User: What surface does the binder cover on this target, an HTH MarR-type domain-containing protein from Paenibacillus?

Target sequence: MDHQISLDMLMDTYNQLEQKLTNYRIKAFVDHLRKYDLTLNQFAILTKVQREGPCLSVHLAQYLEIKAASITYLVDSLEQRGYVTRLDNPEDRRSHRITLTDKGNDVLYIPEMDQSVKEQFEHLDEEDKEMVYLSIRLLNRKLK

Starting 71-residue minibinder: SRDRLERAIAEALRKMASMGFTSEQIAAAEILLYFFIDNFGPDANAGRAVKYAADAIIEIIREEEEQEERR

Computed backbone of the complex, before any changes:
Amino acid sequence: MDHQISLDMLMDTYNQLEQKLTNYRIKAFVDHLRKYDLTLNQFAILTKVQREGPCLSVHLAQYLEIKAASITYLVDSLEQRGYVTRLDNPEDRRSHRITLTDKGNDVLYIPEMDQSVKEQFEHLDEEDKEMVYLSIRLLNRKLK
Amino acid sequence: SRDRLERAIAEALRKMASMGFTSEQIAAAEILLYFFIDNFGPDANAGRAVKYAADAIIEIIREEEEQEERR
Repeated sequence: MDHQISLDMLMDTYNQLEQKLTNYRIKAFVDHLRKYDLTLNQFAILTKVQREGPCLSVHLAQYLEIKAASITYLVDSLEQRGYVTRLDNPEDRRSHRITLTDKGNDVLYIPEMDQSVKEQFEHLDEEDKEMVYLSIRLLNRKLK
Repeated sequence: SRDRLERAIAEALRKMASMGFTSEQIAAAEILLYFFIDNFGPDANAGRAVKYAADAIIEIIREEEEQEERR
């Protein structure tokens, strides 16, 4: 029977909502790794190559702090699966530049991280959607 | 700011080191935490998002260790 809303109650409610929305995005990421059967190291390699552009395998080994034989094995697996390709290195033929294929870029695009949040709102009935919309609209108007 | 997010990442990685994760596991986690930052964008609770992402990464690492041990 408490009709009074304190600042602490408001912030607690907001923080719980934000945690839920973040967790939906994280769950979508985890589900994505499972769907494509990607390990953390494999996904990390793809992410690093996308961010830095074509990378020497020795630099990838340094980033992951793993041995040269281990990076060769991981890159071979990713190349066999079509996520990366090796380019000739004109400065050292024994050292290849690793770059993403279209498939490699595509697997790093995870629209489900945003869509999983939207799906939670799709189940609201029309009355609840209106209340949520008006509440968010009020916040947007009051916050700079 | 970006500085606040980077401090949150550093704190998460230090906690992973204190939990006994290897340097290889921590290096992969760092790369993936930056991936999460790029997808979440900077906001007022970005440090919370980094913490939740780190917990998820730790869970994946433990699952991968369990699968490897069964072989």

Expert: It covers a mostly helical surface, with hydrophobic target residues such as F29, L40 and F43 bordered by polar ones such as E18, R34 and E65. All structures and outcomes here come from computation, not experiment. Each trial is compared with the baseline, the best design so far.

User: The first trial is A28Q/D43S. Binder A28 grazes target N41, A44 and L64, and D43 has no steady contact. Is it affinity-enhancing, affinity-reducing or neutral?

Expert: Affinity-reducing, by prediction. Q28 packs on target L40 and hydrogen-bonds to N41, while S43 bonds to target E18. New hydrogen bonds may not repay the cost of fitting glutamine into a tight space.

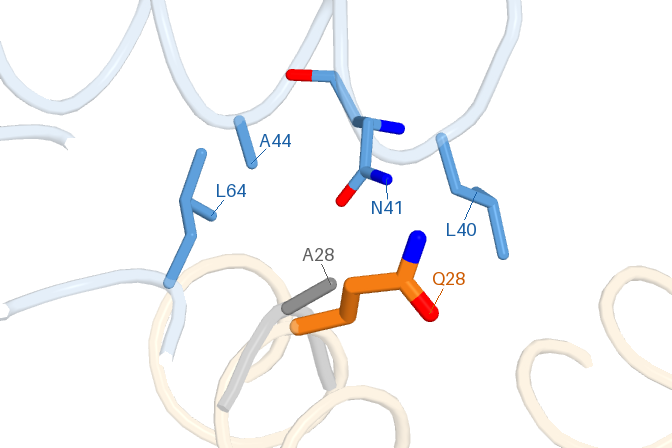
A28Q beside target L40, N41, A44 and L64, with the old side chain gray, the new one orange and the target blue. These views use one predicted model apiece and draw its polar contacts as dashes; only those that persist from model to model count as bonds in the text.

User: Binder Y52 packs on target Q19 and T22, and I57 brushes target L40. Is Y52H/I57M likely to hurt?

Expert: Yes, it likely hurts. H52 keeps the same partners and M57 packs on target L40, so the contacts don't explain the loss.

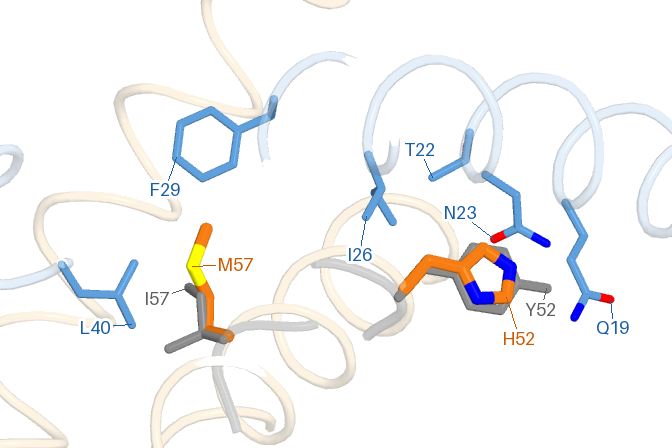
Y52H/I57M with target Q19, T22 and L40.

User: Binder A28 grazes target N41, A44 and L64, I31 packs on target A44 and T47, and N39 on target M113. True or false: A28Q/I31A/N39R boosts affinity.

Expert: False; predicted affinity falls. Q28 again meets target L40 and N41, A31 trades target T47 for Y63, and R39 bonds to the backbone of target L108. A28Q, shared with the first trial, is a suspect.

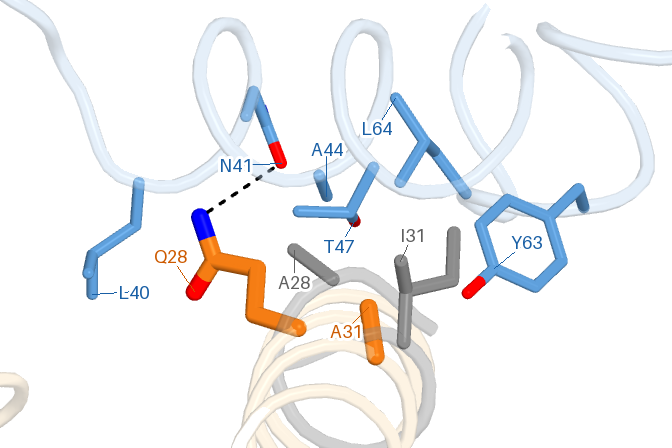
I31A and A28Q with target L40, N41, A44, T47 and Y63.

User: Binder S23 hydrogen-bonds to target E65, L32 packs on target L40, F43 and A44, and E63 forms a salt bridge with target R34. Does S23A/L32F/E63Q make it less sticky?

Expert: Yes, far less sticky in the model, which finds no reliable placement. Removing polar anchors or crowding the center with phenylalanine could each be responsible.

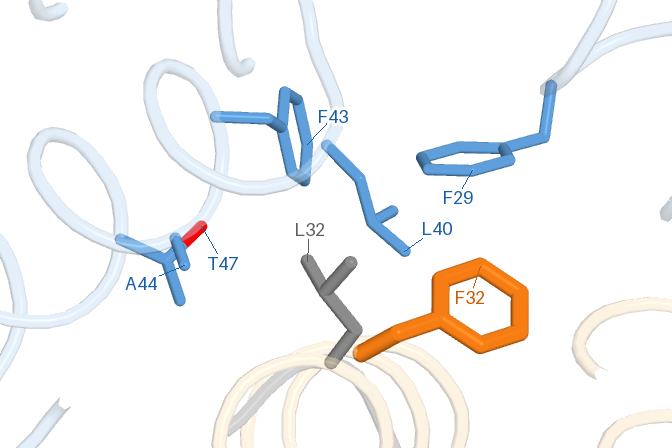
L32F with target L40, F43 and A44.

User: Binder R2 lies near the like-charged target R51, I31 packs on target A44 and T47, and F36 on target F29 and M113. How would you classify R2K/I31R/F36N?

Expert: Strongly affinity-reducing, as computed, with the docking left uncertain. Charged and polar side chains probably suit this hydrophobic patch poorly.

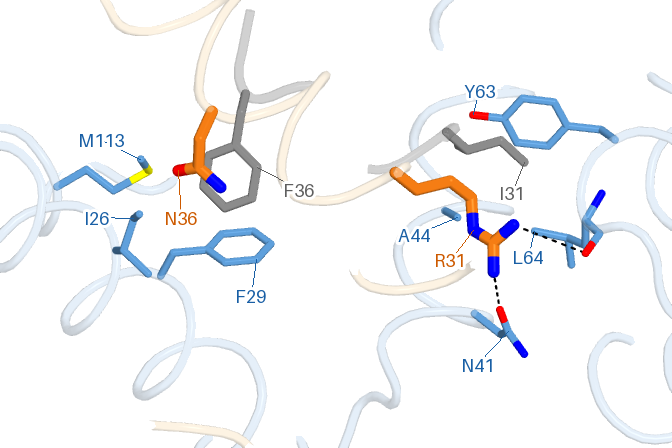
I31R and F36N with target F29, A44 and M113.

User: Does A28Q/G41P hurt? Binder A28 sits lightly against target N41, A44 and L64, and G41 has no steady partner.

Expert: Yes, predicted binding weakens. Q28 bonds to target N41, P41 skims target R25, and binder I61 leaves target L40. Three losses with different companions implicate A28Q, though it never appears alone.

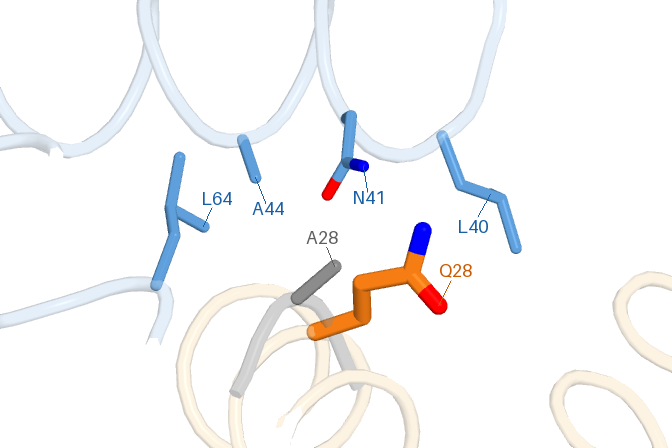
A28Q with target L40, N41, A44 and L64.

User: Binder R2 is near target R51, E24 bonds to target N41 and packs on I66, and A56 grazes target I26. True or false: R2Q/E24D/A56S raises affinity.

Expert: False; expected affinity drops sharply, and no trustworthy complex emerges. Aspartate may be too short to reach target N41, and serine adds polarity beside a hydrophobic residue.

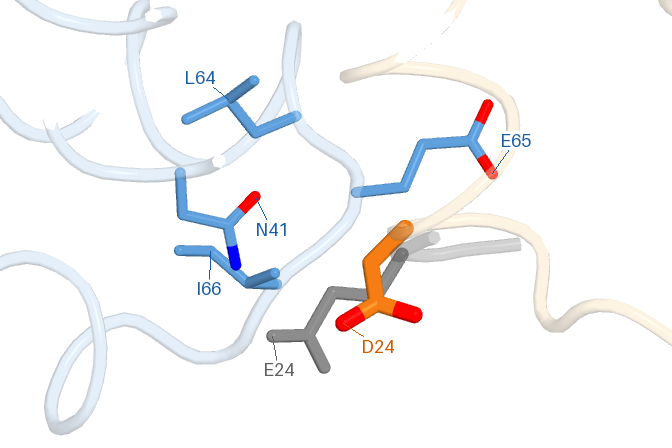
E24D with target N41 and I66.

User: Binder F35 packs on target F29, F43, T47 and I110. Binder E64 packs on target T39 and L40 and bonds to the L40 backbone. Is F35Y/E64D less sticky?

Expert: Yes, much less by prediction, without a dependable binding mode. Tyrosine may bury a hydroxyl in a greasy pocket, and aspartate may fall short of the backbone.

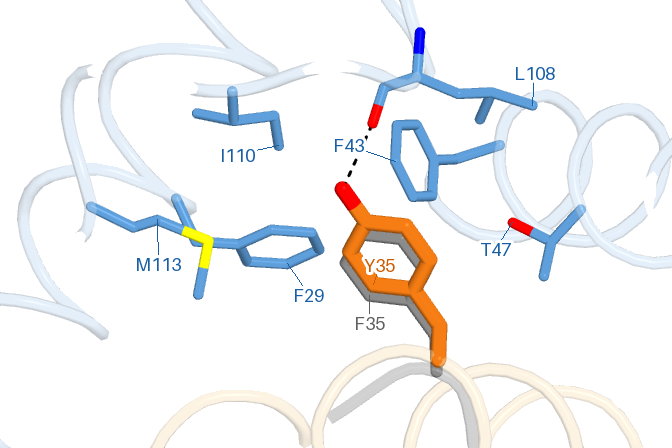
F35Y with target F29, F43, T47 and I110.

User: Classify S23R/R48G, where binder S23 bonds to target E65 and R48 packs on target N15.

Expert: Neutral in the prediction, so the baseline stays. R23 forms a salt bridge with target E65, and G48 only skims target E18. A gain may offset a loss, or both may matter little.

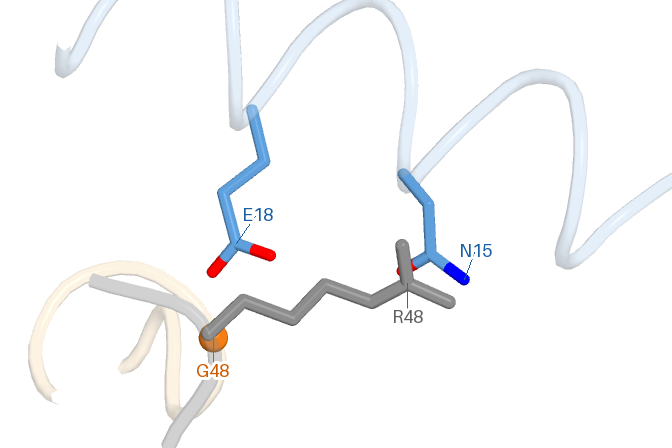
R48G with target N15 and E18.

User: Binder D43 has no steady contact, and Y52 rests on target Q19 and T22. Is D43S/Y52Q likely to hurt?

Expert: No, it should help, and it becomes the baseline. S43 bonds to target E18. Q52 keeps the packing and adds hydrogen bonds to target N23 and the Q19 backbone. A flexible amide plausibly suits this polar edge, while serine removes a negative charge near E18. D43S also appears in a losing trial, so its share is unclear.

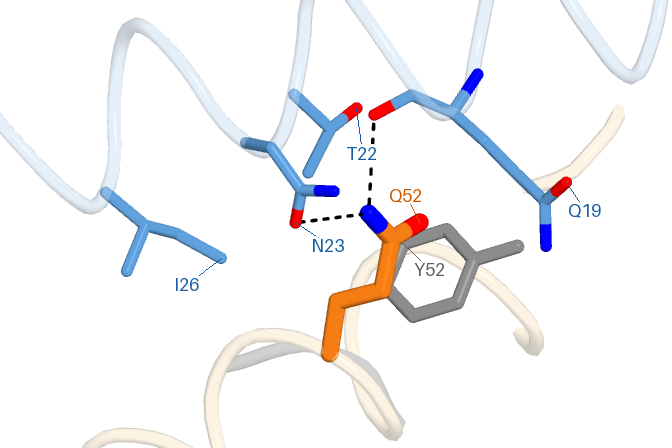
Y52Q with target Q19, T22 and N23.

User: Binder L32 now packs on target L40 and F43, and binder F40 on target T22. True or false: L32A/F40V boosts affinity.

Expert: True, predicted affinity rises, and both replacements carry forward. A32 only brushes target F29 and L40, and V40 target R25, but binder A28 now packs on target L40 and F36 on target R25. Less bulk may let the helix settle better, consistent with the loss in the L32F trial.

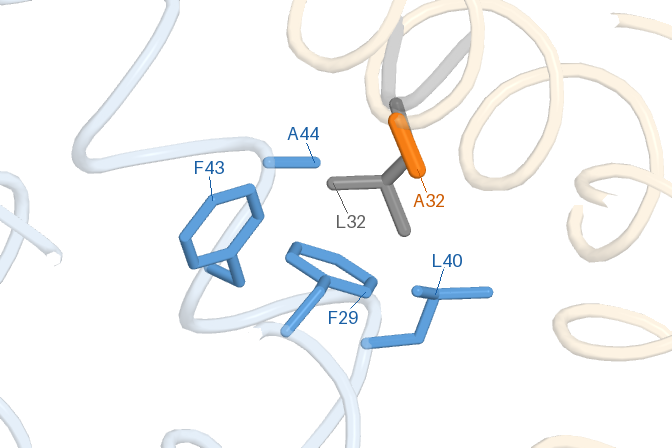
L32A with target F29, L40 and F43.

User: Binder I57 grazes target L40, while E64 packs on target T39 and bonds to the L40 backbone. Is I57V/E64M less sticky?

Expert: Yes, far less in the model. V57 still grazes target L40, and M64 packs on target T39 and L40 but loses the hydrogen bond. Packing apparently cannot substitute for it.

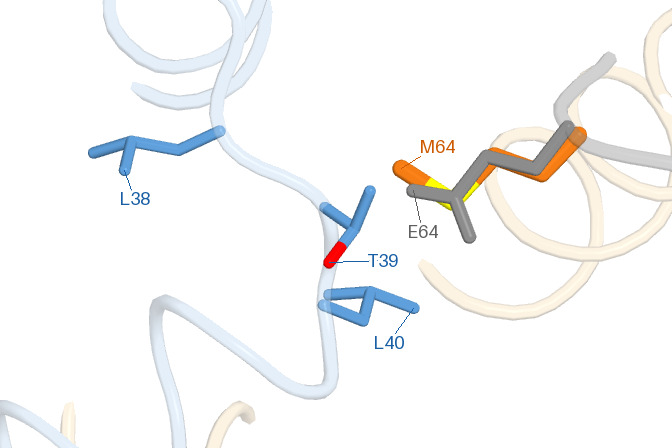
E64M with target L38, T39 and L40.

User: Binder A29 brushes target L40, and F36 packs on target T22, R25, I26 and M113. Which class is A29D/F36H?

Expert: Strongly affinity-reducing by prediction, with no convincing placement. A charge beside leucine and a more polar ring could both disrupt the hydrophobic center.

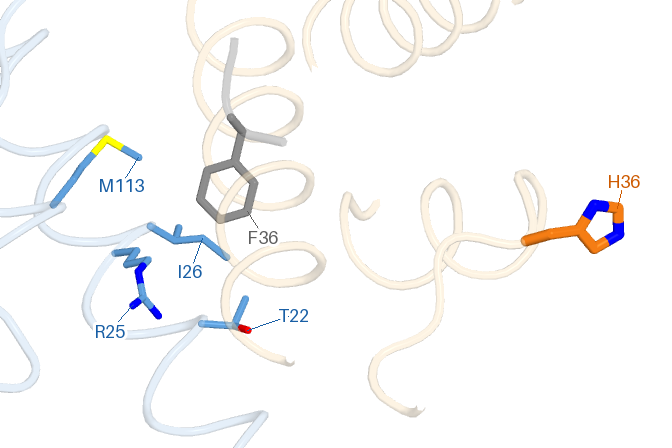
F36H, laid onto the earlier design's pose, with target T22, R25, I26 and M113.

User: Binder S23 bonds to target E65, A28 packs on target L40, and binder A44 skims target Y14 and E18. Would S23P/A28L/A44G hurt?

Expert: Yes, it likely hurts a great deal. P23 loses its bond, L28 presses on target L40 and N41, and the G44 backbone bonds to target E18. Binder E24 loses its bond to target N41, suggesting that bulk at 28, or the proline, shifts the helix.

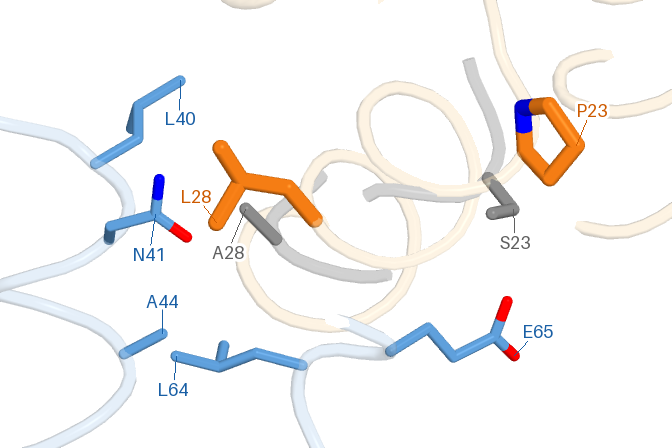
A28L and S23P with target L40, N41 and E65.

User: Binder A44 skims target Y14 and E18, and E64 holds target T39 and the L40 backbone. True or false: A44I/E64Y improves affinity.

Expert: False; computed affinity falls steeply. I44 packs on target Y14 and Y64 on target T39, but the backbone bond is gone. Every trial replacing binder E64 fares badly, which suggests its length and carboxylate both matter.

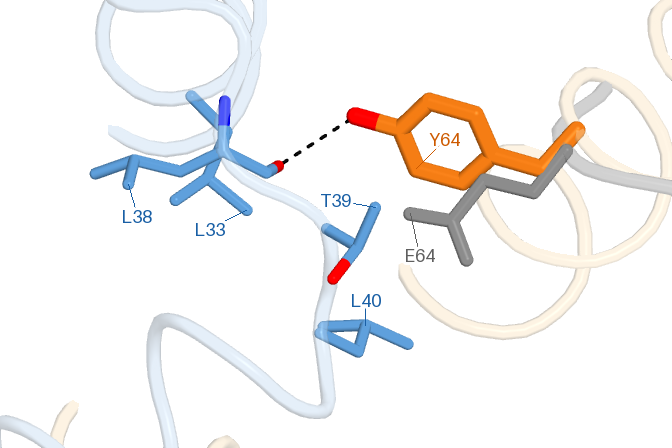
E64Y with target L38, T39 and L40.

User: Binder N39 now just grazes target M113, and A49 target T22. Is N39R/A49V less sticky?

Expert: No, it is predicted to be stickier and becomes the baseline. R39 packs on target M113, V49 still grazes target T22, and binder I57 gains packing on target L40. Arginine's reach may help, and its earlier loss may reflect its companions or the different baseline.

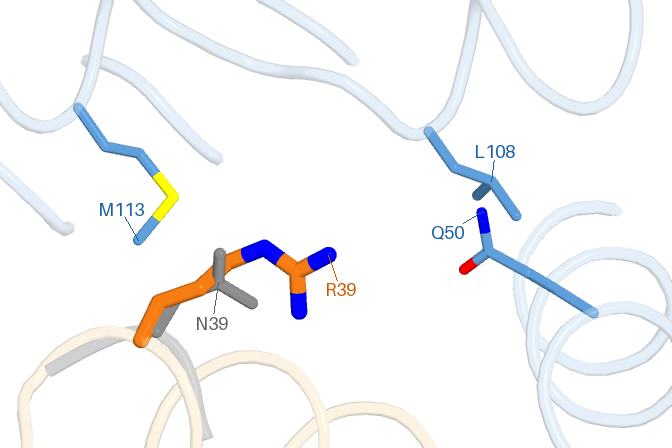
N39R with target Q50, L108 and M113.

User: Classify A12V/I31A/I37M. Binder I31 packs on target A44 and T47, while A12 and I37 have no steady target contact.

Expert: Affinity-enhancing in the prediction, so all three carry forward. A31 packs on target A44 and Y63, binder A53 gains target I26, and I60 gains target V30 and L40. Trimming position 31 may improve the fit, though V12 and M37, still without steady contacts, could act through the binder's fold.

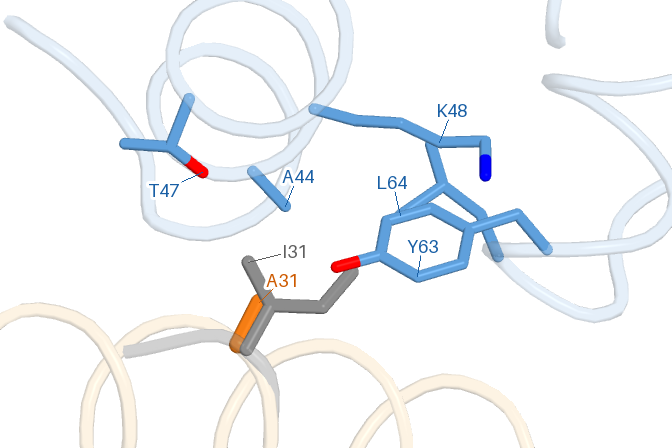
I31A with target A44, T47 and Y63.

User: Binder F35 packs on target F29, F43, T47 and I110, F36 on target R25, I26, F29 and M113, and V40 brushes target R25 and M113. Does F35L/F36S/V40L hurt?

Expert: Yes, severely by prediction, leaving no credible docking. Losing both aromatic rings probably removes the core of the interface.

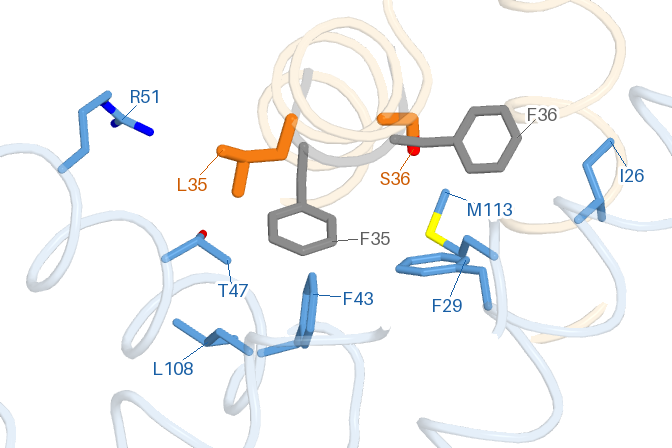
F35L and F36S, laid onto the earlier design's pose, with target I26, F29, F43 and M113.

User: Which design is best overall?

Expert: The baseline reached with A12V/I31A/I37M, which also carries D43S/Y52Q, L32A/F40V and N39R/A49V. Its interface is confidently modelled, and its predicted binding is far better than the start's.

Final sequence: SRDRLERAIAEVLRKMASMGFTSEQIAAAEAALYFFMDRVGPSANAGRVVKQAADAIIEIIREEEEQEERR

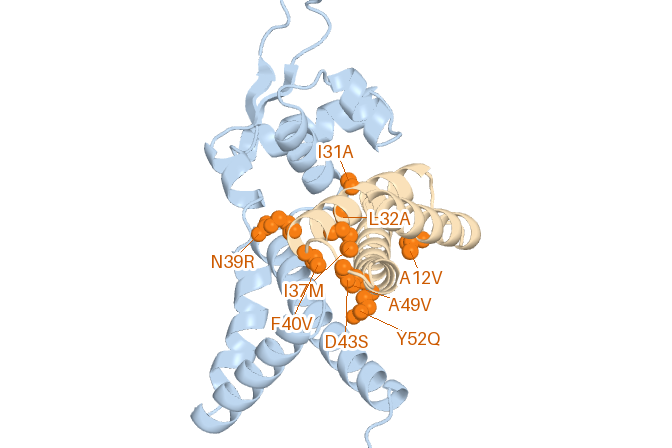
The final complex, with the target pale blue, the binder pale orange and side chains that differ from the start as orange spheres.

User: What does this target want from a binder?

Expert: The predictions favor phenylalanines at binder 35 and 36, against the patch around target F29, F43 and M113. Nearby they favor small side chains, with alanine at 28, 31 and 32 and valine at 40. Binder I60 and I61 add hydrophobic packing on target L40.

At the rim, they favor polar groups with suitable reach. Binder E64 bonds to the target L40 backbone, E24 to target N41, and E63 pairs with target R34. Binder S23 meets target E65, S43 target E18, Q52 target Q19 and N23, and R39 target M113 and the I110 backbone.

Since replacements come in groups, individual roles remain inferences. The predictions argue against extra bulk at binder 28 or 32, charge or polarity in the hydrophobic center, shortening E24, and replacing F35, F36 or E64.